The target is YceI from Methylobacillus, and the binder is a nanobody; both are numbered sequentially along the chains shown.

Target: MKKLSVAMLGMGLLLAQSAGADWTLDNEASVLNFVSIKKNTIGEVHRFSQLTGTISQDGAFKASIKLASVNTNIPTRDERMKTMLFDLANFPQADITGKTINAFKAPAAGEVKTEAVKLQLAINGKTIPLETRLRVAGLGKQGLLVSTIEPLLLDAAALGYGEGIDKLREVAQLPSISTVVPVTFSLVFEHQR

Starting nanobody, the first baseline: EVQLVESGGGLVRAGGSLRLSCAASLRNSDDSILEMGWFRQDPGKEREFVAAIASSGDLTSYPDSVKGRFTISKDNARNAVYLQMNNLKPEDTAVYYCAVHVLPGGLPDEPVYWGQGTQVTVSS

Structure prediction before any mutation:
Amino acid sequence: MKKLSVAMLGMGLLLAQSAGADWTLDNEASVLNFVSIKKNTIGEVHRFSQLTGTISQDGAFKASIKLASVNTNIPTRDERMKTMLFDLANFPQADITGKTINAFKAPAAGEVKTEAVKLQLAINGKTIPLETRLRVAGLGKQGLLVSTIEPLLLDAAALGYGEGIDKLREVAQLPSISTVVPVTFSLVFEHQR
Amino acid sequence: EVQLVESGGGLVRAGGSLRLSCAASLRNSDDSILEMGWFRQDPGKEREFVAAIASSGDLTSYPDSVKGRFTISKDNARNAVYLQMNNLKPEDTAVYYCAVHVLPGGLPDEPVYWGQGTQVTVSS
């Protein structure tokens, strides 16, 4: 009698927390873009098409980006990025983790909130902290839409991509490609039951 | 507009060799080729990258599946690219497509043109 009651209740609560996320990313409904700038004046929008992610009730979140899913609409450029820029053998994905700064309460359908968040981006063997504000809107079936309000501005040279970007610049016969990389996203999350 | 002429496909036994060729004809003299390469595909499967070579310099790219067996080379005077395929395996059987990445004069678009494809069949 004495060793059952507390362990059973604790196990039940722990299993509920460890059973999975409260929301999971709908990859087909989600988009993540990044921008490259060539010749100082020409911006191009690119995307990654294989995303996963989770949000918990307490506002903790995780996202993963398969770097092999890069799409620049130029297939030979996509392959150059996979072979010259991304070290896919060692670092096949970028990982984002984080939590809302304030207590998270999921918006109801039709409600829109701004959430201040702290992020850790792990990419190319480096981890960098970011802070930003995200828009969170309630969808039907307790879903969430999470989007950037301001673009994230990444320093690709600081991430160790400088040499690979210079190789891409040479192949494209360009005088320059910027190492500042704006990133935006609009992510749809489905509530788990 | 860019026209591509592919050749060199065919039937070969495992362990054999083939050499594919692709030549591009540019209609506009202001256009230039940035890179040429090869992709392959079986029906119902996703296209697979095989090899690419930059027109400027000697930078080449290969996936692990063909590295060491396939060699891409170029002749810039002819706007041509060649794929030497050695030690062929049955899994190399596919339609091989030439791909040409073009920089049109005076435009920011960088289109890719594709050949009609040439069949490579490797029998065991």

Every structure and every effect described here was computed, the effects from scores of the modelled interface, and none was measured in an experiment.

The first variant carried H101F, in CDR3, and its predicted affinity decreased. Neither the baseline nor the variant had a modelled pose settled enough to show what residue 101 touched. The change swapped a polar, ring-bearing side chain for a purely hydrophobic one, but without contacts the reason stayed open. His101 was kept.

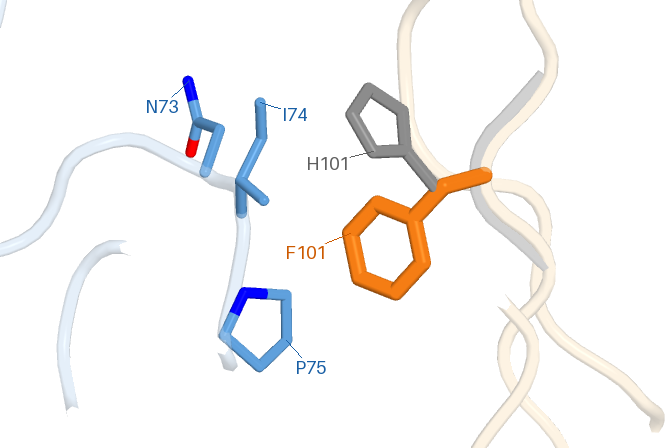
Close-up of H101F, with the old side chain in gray, the new one in orange and target residues Asn73, Ile74 and Pro75 in blue; the old binder is laid onto the new pose. Each close-up shows one of several predicted models, with close polar atoms joined by dashes; a bond that most other predictions lack is treated as absent in the text.

E35D/V112Q paired a change in CDR1 with one in CDR3, and predicted affinity decreased. E35D shortened an acidic side chain while keeping its charge; V112Q replaced a hydrophobic side chain with a longer, polar one. Again the models gave no dependable contacts on either side of the comparison, so the drop could be neither explained nor assigned to one change. The baseline stayed as it was.

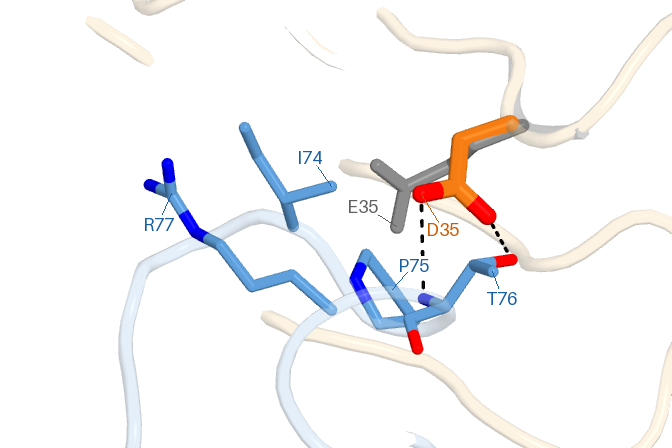
Close-up of E35D, with target residues Ile74, Pro75, Thr76 and Arg77; the old binder is laid onto the new pose.

With L103R, in CDR3, predicted affinity increased, and the variant became the new baseline. Leu103 had no contacts that could be read with confidence. Arg103 was modelled with its side chain hydrogen-bonded to the backbone of the target's Ala172. It also lay near the target's Lys38, a pairing of like charges that would normally be unfavorable. The likely gain was polarity: arginine can hydrogen-bond to exposed backbone, and leucine's side chain cannot.

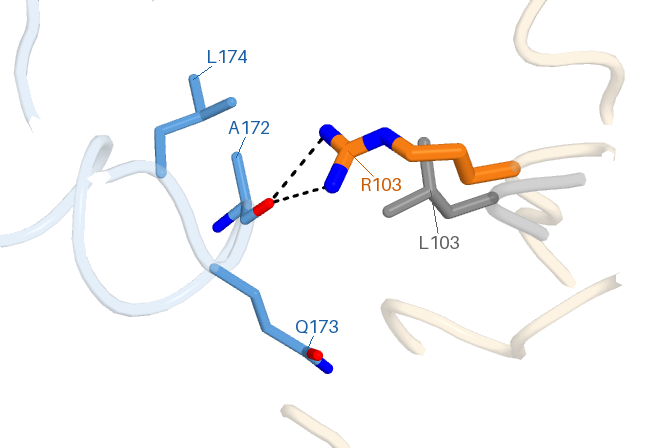
Close-up of L103R, with target residues Ala172, Gln173 and Leu174.

L59I/E110F changed CDR2 and CDR3 together, and predicted affinity decreased greatly. In the baseline, Leu59 packed against the target's Met84 and Val171, while Glu110 formed a salt bridge with its Lys38. The variant's pose was too uncertain to show what replaced them. Phenylalanine has no charge to offer Lys38, which may have contributed, but the two changes were not separated. Neither was carried forward.

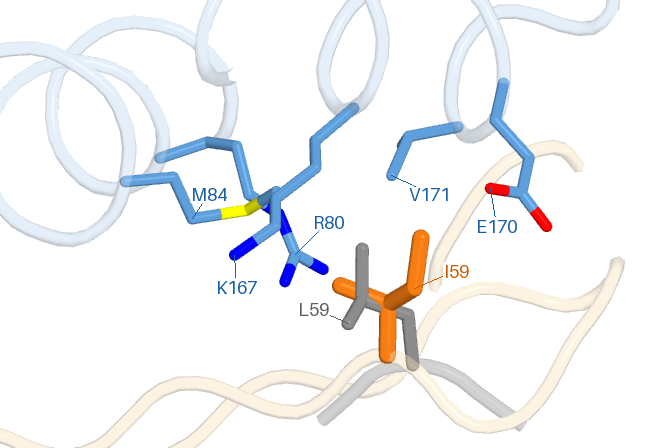
Close-up of L59I, with target residues Arg80, Met84, Lys167, Glu170 and Val171.

For I33T, in CDR1, predicted affinity also decreased greatly. Ile33 made only marginal contact with the target's Gln173 in the baseline, and the variant had no reliable pose. Threonine is more polar than isoleucine, yet so slight a contact does not explain so large a loss. Ile33 remained in the baseline.

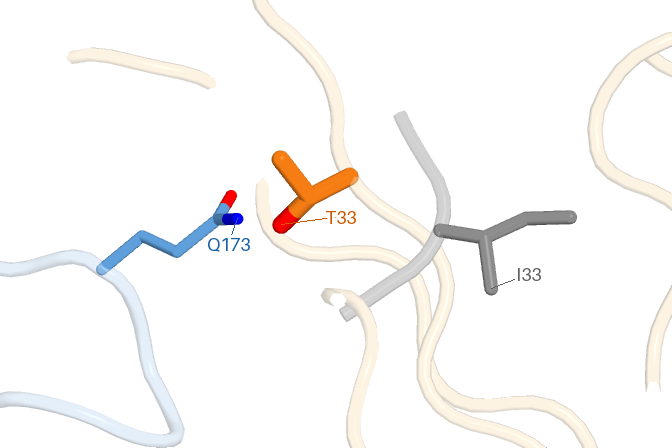
Close-up of I33T, with target residue Gln173.

A54Q, in CDR2, brought another large decrease in predicted affinity. Ala54 had packed against the target's Val171, and no trustworthy contact could be read for Gln54. A longer, polar side chain was probably a poor fit where a small, nonpolar one had met a hydrophobic valine. The baseline kept Ala54.

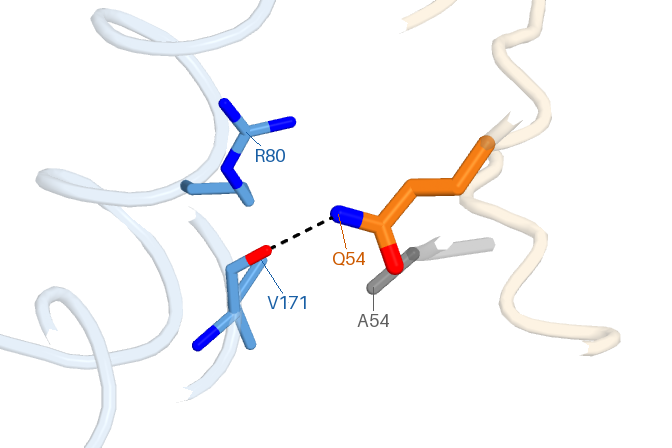
Close-up of A54Q, with target residues Arg80 and Val171.

S61Y, also in CDR2, left predicted affinity about the same. Ser61 had hydrogen-bonded to the target's Arg80; Tyr61 instead packed against Glu79, Arg80, Thr83 and Met84. Elsewhere, His101 gained a hydrogen bond to Arg80, Arg103 was no longer close to Lys38, and Val112 lost its packing on Ile74. The larger aromatic surface may simply have offset what was lost. With no clear gain, the change was not carried forward.

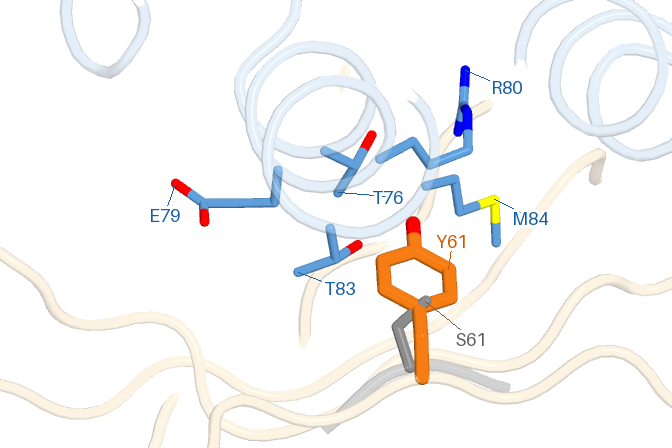
Close-up of S61Y, with target residues Thr76, Glu79, Arg80, Thr83 and Met84.

L59N returned to CDR2 position 59, this time alone, and predicted affinity decreased. Leu59 still packed on the target's Met84 and Val171 in the baseline, whereas the variant gave no dependable pose. Asparagine is polar and was probably a weak match for those two hydrophobic residues. Leu59 stayed.

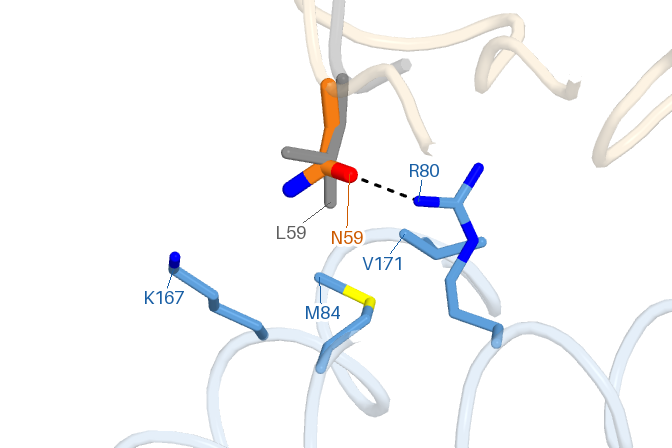
Close-up of L59N, with target residues Arg80, Met84, Lys167 and Val171.

E35D/V112D combined changes in CDR1 and CDR3; predicted affinity increased, and both entered the baseline. Asp35 preserved what Glu35 had done, a salt bridge with the target's Arg80 and packing on Val171. At 112, valine had packed on Ile74 and Pro75; aspartate packed on Pro75 and Thr76 and hydrogen-bonded to Thr76, both its backbone and its side chain. Ser61 also gained packing on Thr83, and Arg103 was no longer near Lys38. The new polar contacts with Thr76 may have helped, though the pair was not tested apart.

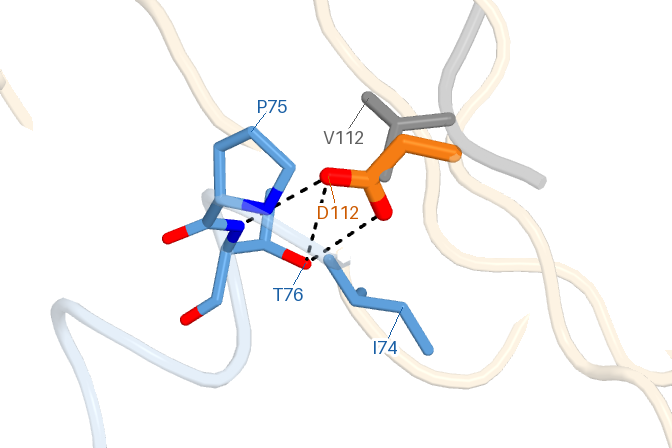
Close-up of V112D, with target residues Ile74, Pro75 and Thr76.

L59F, in CDR2, sharply decreased predicted affinity. In this baseline, Leu59 hydrogen-bonded through its own backbone to the target's Arg80 and packed on Met84. Phe59 had no confidently modelled contacts. Because phenylalanine is also hydrophobic, its greater bulk is a more likely problem than its polarity. The baseline was unchanged.

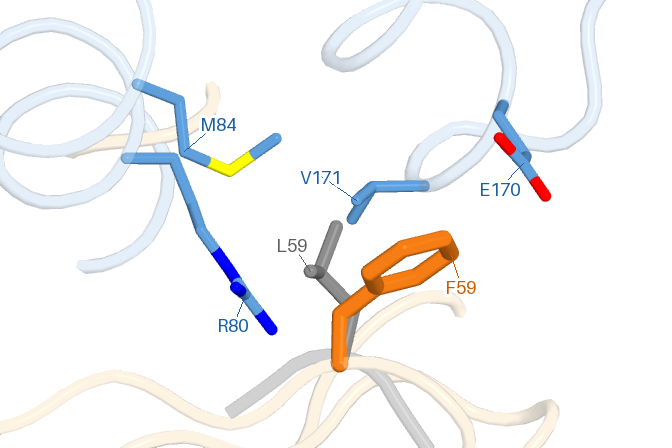
Close-up of L59F, with target residues Arg80, Met84, Glu170 and Val171; the variant is laid onto the earlier design's pose.

L34V/S61E, in CDR1 and CDR2, led to a large decrease in predicted affinity. Leu34 had packed on the target's Ala172 and Gln173, while Ser61 had hydrogen-bonded to Arg80 and Thr83 and packed on Thr83. Neither new side chain had a reliable modelled contact. Valine's smaller size could have cost some packing, but a glutamate near Arg80 might have been expected to help, so the contacts did not settle the cause. Both changes were dropped.

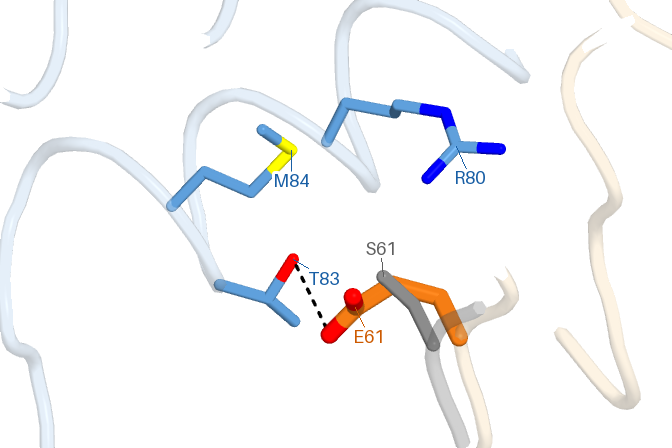
Close-up of S61E, with target residues Arg80, Thr83 and Met84.

P108K, in CDR3, was another variant whose predicted affinity decreased greatly. Pro108 had only brushed the target's Lys38 and Ile42, and the variant's pose was unresolved. Placing a positive charge near Lys38 may have been unfavorable, although the size of the drop goes beyond what such a light contact suggests. Pro108 was retained.

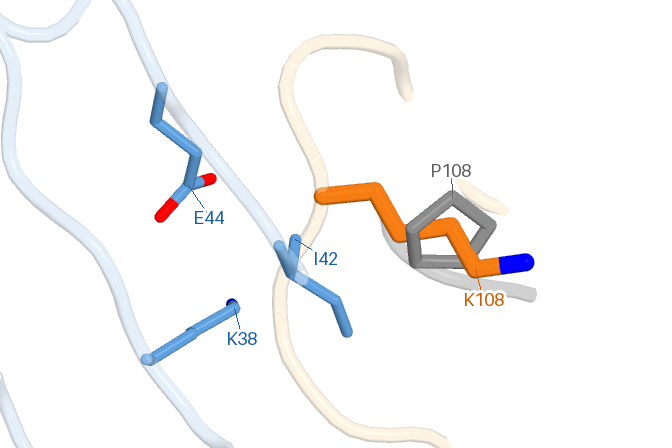
Close-up of P108K, with target residues Lys38, Ile42 and Glu44.

A52L/I53N altered two neighboring CDR2 residues, and predicted affinity fell by a large margin. Ala52 and Ile53 had each made only slight contact with the target's Arg80, and no firm contacts were modelled after the change. Those contacts do not explain the result, nor can it be divided between a larger hydrophobic residue at 52 and a polar one at 53. The baseline kept both original residues.

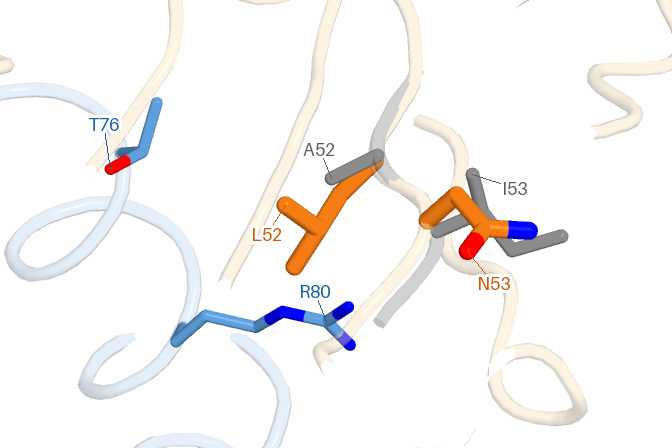
Close-up of A52L/I53N, with target residues Thr76 and Arg80; the variant is laid onto the earlier design's pose.

With D112F, in CDR3, predicted affinity increased greatly, and the variant became the baseline. Asp112 had packed on the target's Pro75 and Thr76 and hydrogen-bonded to Thr76. Phe112 gave up those hydrogen bonds but kept the packing, where its larger side chain could have offered more surface. Other contacts appeared too: Ile33 made a backbone hydrogen bond to Gln173, Asp35 packed on Arg80, and Leu59 packed on Lys167.

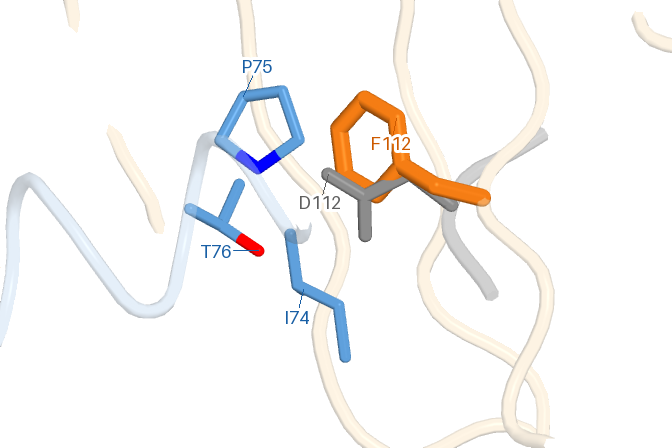
Close-up of D112F, with target residues Ile74, Pro75 and Thr76.

R103M put a hydrophobic side chain back at CDR3 position 103, and predicted affinity decreased. Arg103 had hydrogen-bonded to the backbone of the target's Ala172 and Gln173 despite lying near Lys38. Met103 held no lasting contact with the target, and Ile33 lost its backbone hydrogen bond to Gln173. Methionine's side chain probably could not replace arginine's polar contacts, even though it removed the like charge. Arg103 stayed in the baseline.

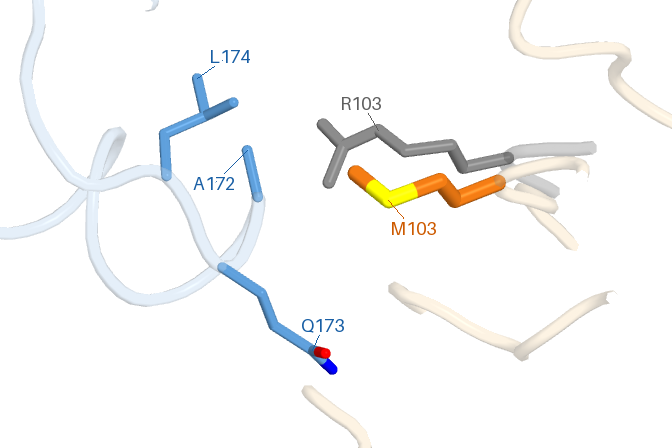
Close-up of R103M, with target residues Ala172, Gln173 and Leu174.

L107T/F112E, both in CDR3, left predicted affinity essentially unchanged. Residue 107 had no lasting contact with the target before or after. At 112, phenylalanine had packed on the target's Pro75 and Thr76; glutamate packed on Ile74 and Thr76 and hydrogen-bonded to Thr76's backbone and side chain. Asp35 moved its packing from Arg80 to Thr76. Glutamate's polar contacts may have made up for the lost aromatic packing. The baseline kept Leu107 and Phe112.

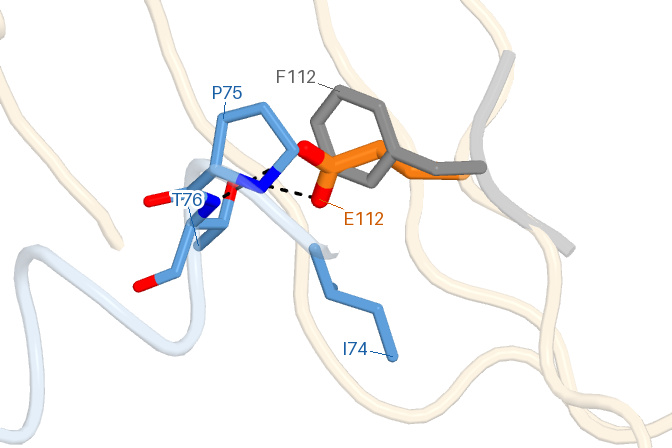
Close-up of F112E, with target residues Ile74, Pro75 and Thr76.

S56K, in CDR2, made no real difference to predicted affinity. Ser56 packed on the target's Gln173, and Lys56 did the same. Gln173 is uncharged, so lysine's added charge had no obvious partner there. The change was not adopted.

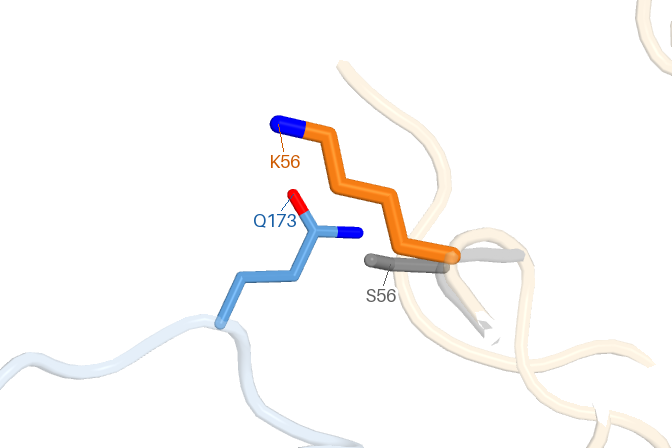
Close-up of S56K, with target residue Gln173.

The overall best was therefore the D112F variant, which differed from the starting nanobody by E35D, L103R and V112F. Its predicted affinity was far higher than the start's, and its interface was modelled with confidence.

Best design: EVQLVESGGGLVRAGGSLRLSCAASLRNSDDSILDMGWFRQDPGKEREFVAAIASSGDLTSYPDSVKGRFTISKDNARNAVYLQMNNLKPEDTAVYYCAVHVRPGGLPDEPFYWGQGTQVTVSS

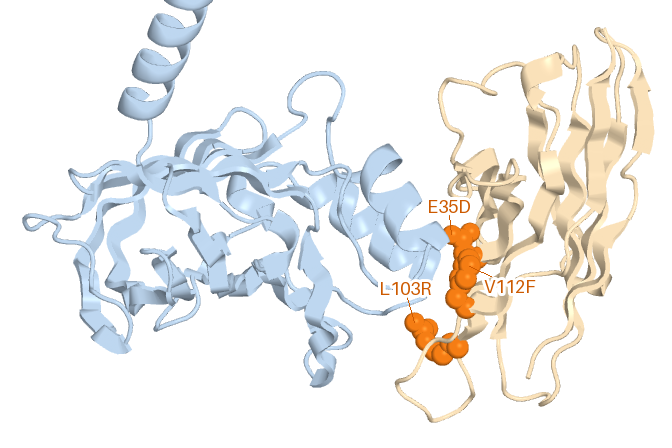
The whole final complex, with the target in pale blue, the binder in pale orange and the side chains that differ from the start as orange spheres.

For this target, the predictions favor a nanobody that combines hydrophobic packing with a few well-placed polar contacts. Position 103 calls for arginine, which reaches the backbone of the target's Ala172 and Gln173; leucine and methionine both fared worse. Position 59 favors leucine, beside Arg80, Lys167, Glu170 and Val171: asparagine and phenylalanine each lowered predicted affinity, as did isoleucine, though only alongside E110F. Position 54 favors a small, nonpolar residue against Val171, and isoleucine is preferred to threonine at 33.

Position 112, facing Pro75 and Thr76, is less strict. Phenylalanine was predicted to be much better than aspartate, but glutamate matched it when paired with L107T, so a larger side chain that packs there, with or without hydrogen bonds, seems workable. An acid at 35 pairs with Arg80, and Glu110 pairs with Lys38; the value of aspartate over glutamate at 35 was never isolated. Positions 56 and 61 have some freedom, since S56K and S61Y changed little, although S61E failed to help in company with L34V.

The untouched framework residues Phe39, Phe49 and Trp114 also pack around Pro75, Thr76 and Glu79, and are sensible to keep. The clearest things to avoid are a polar side chain or extra bulk at 59, a long polar one at 54, and lysine at 108, close to the target's own Lys38.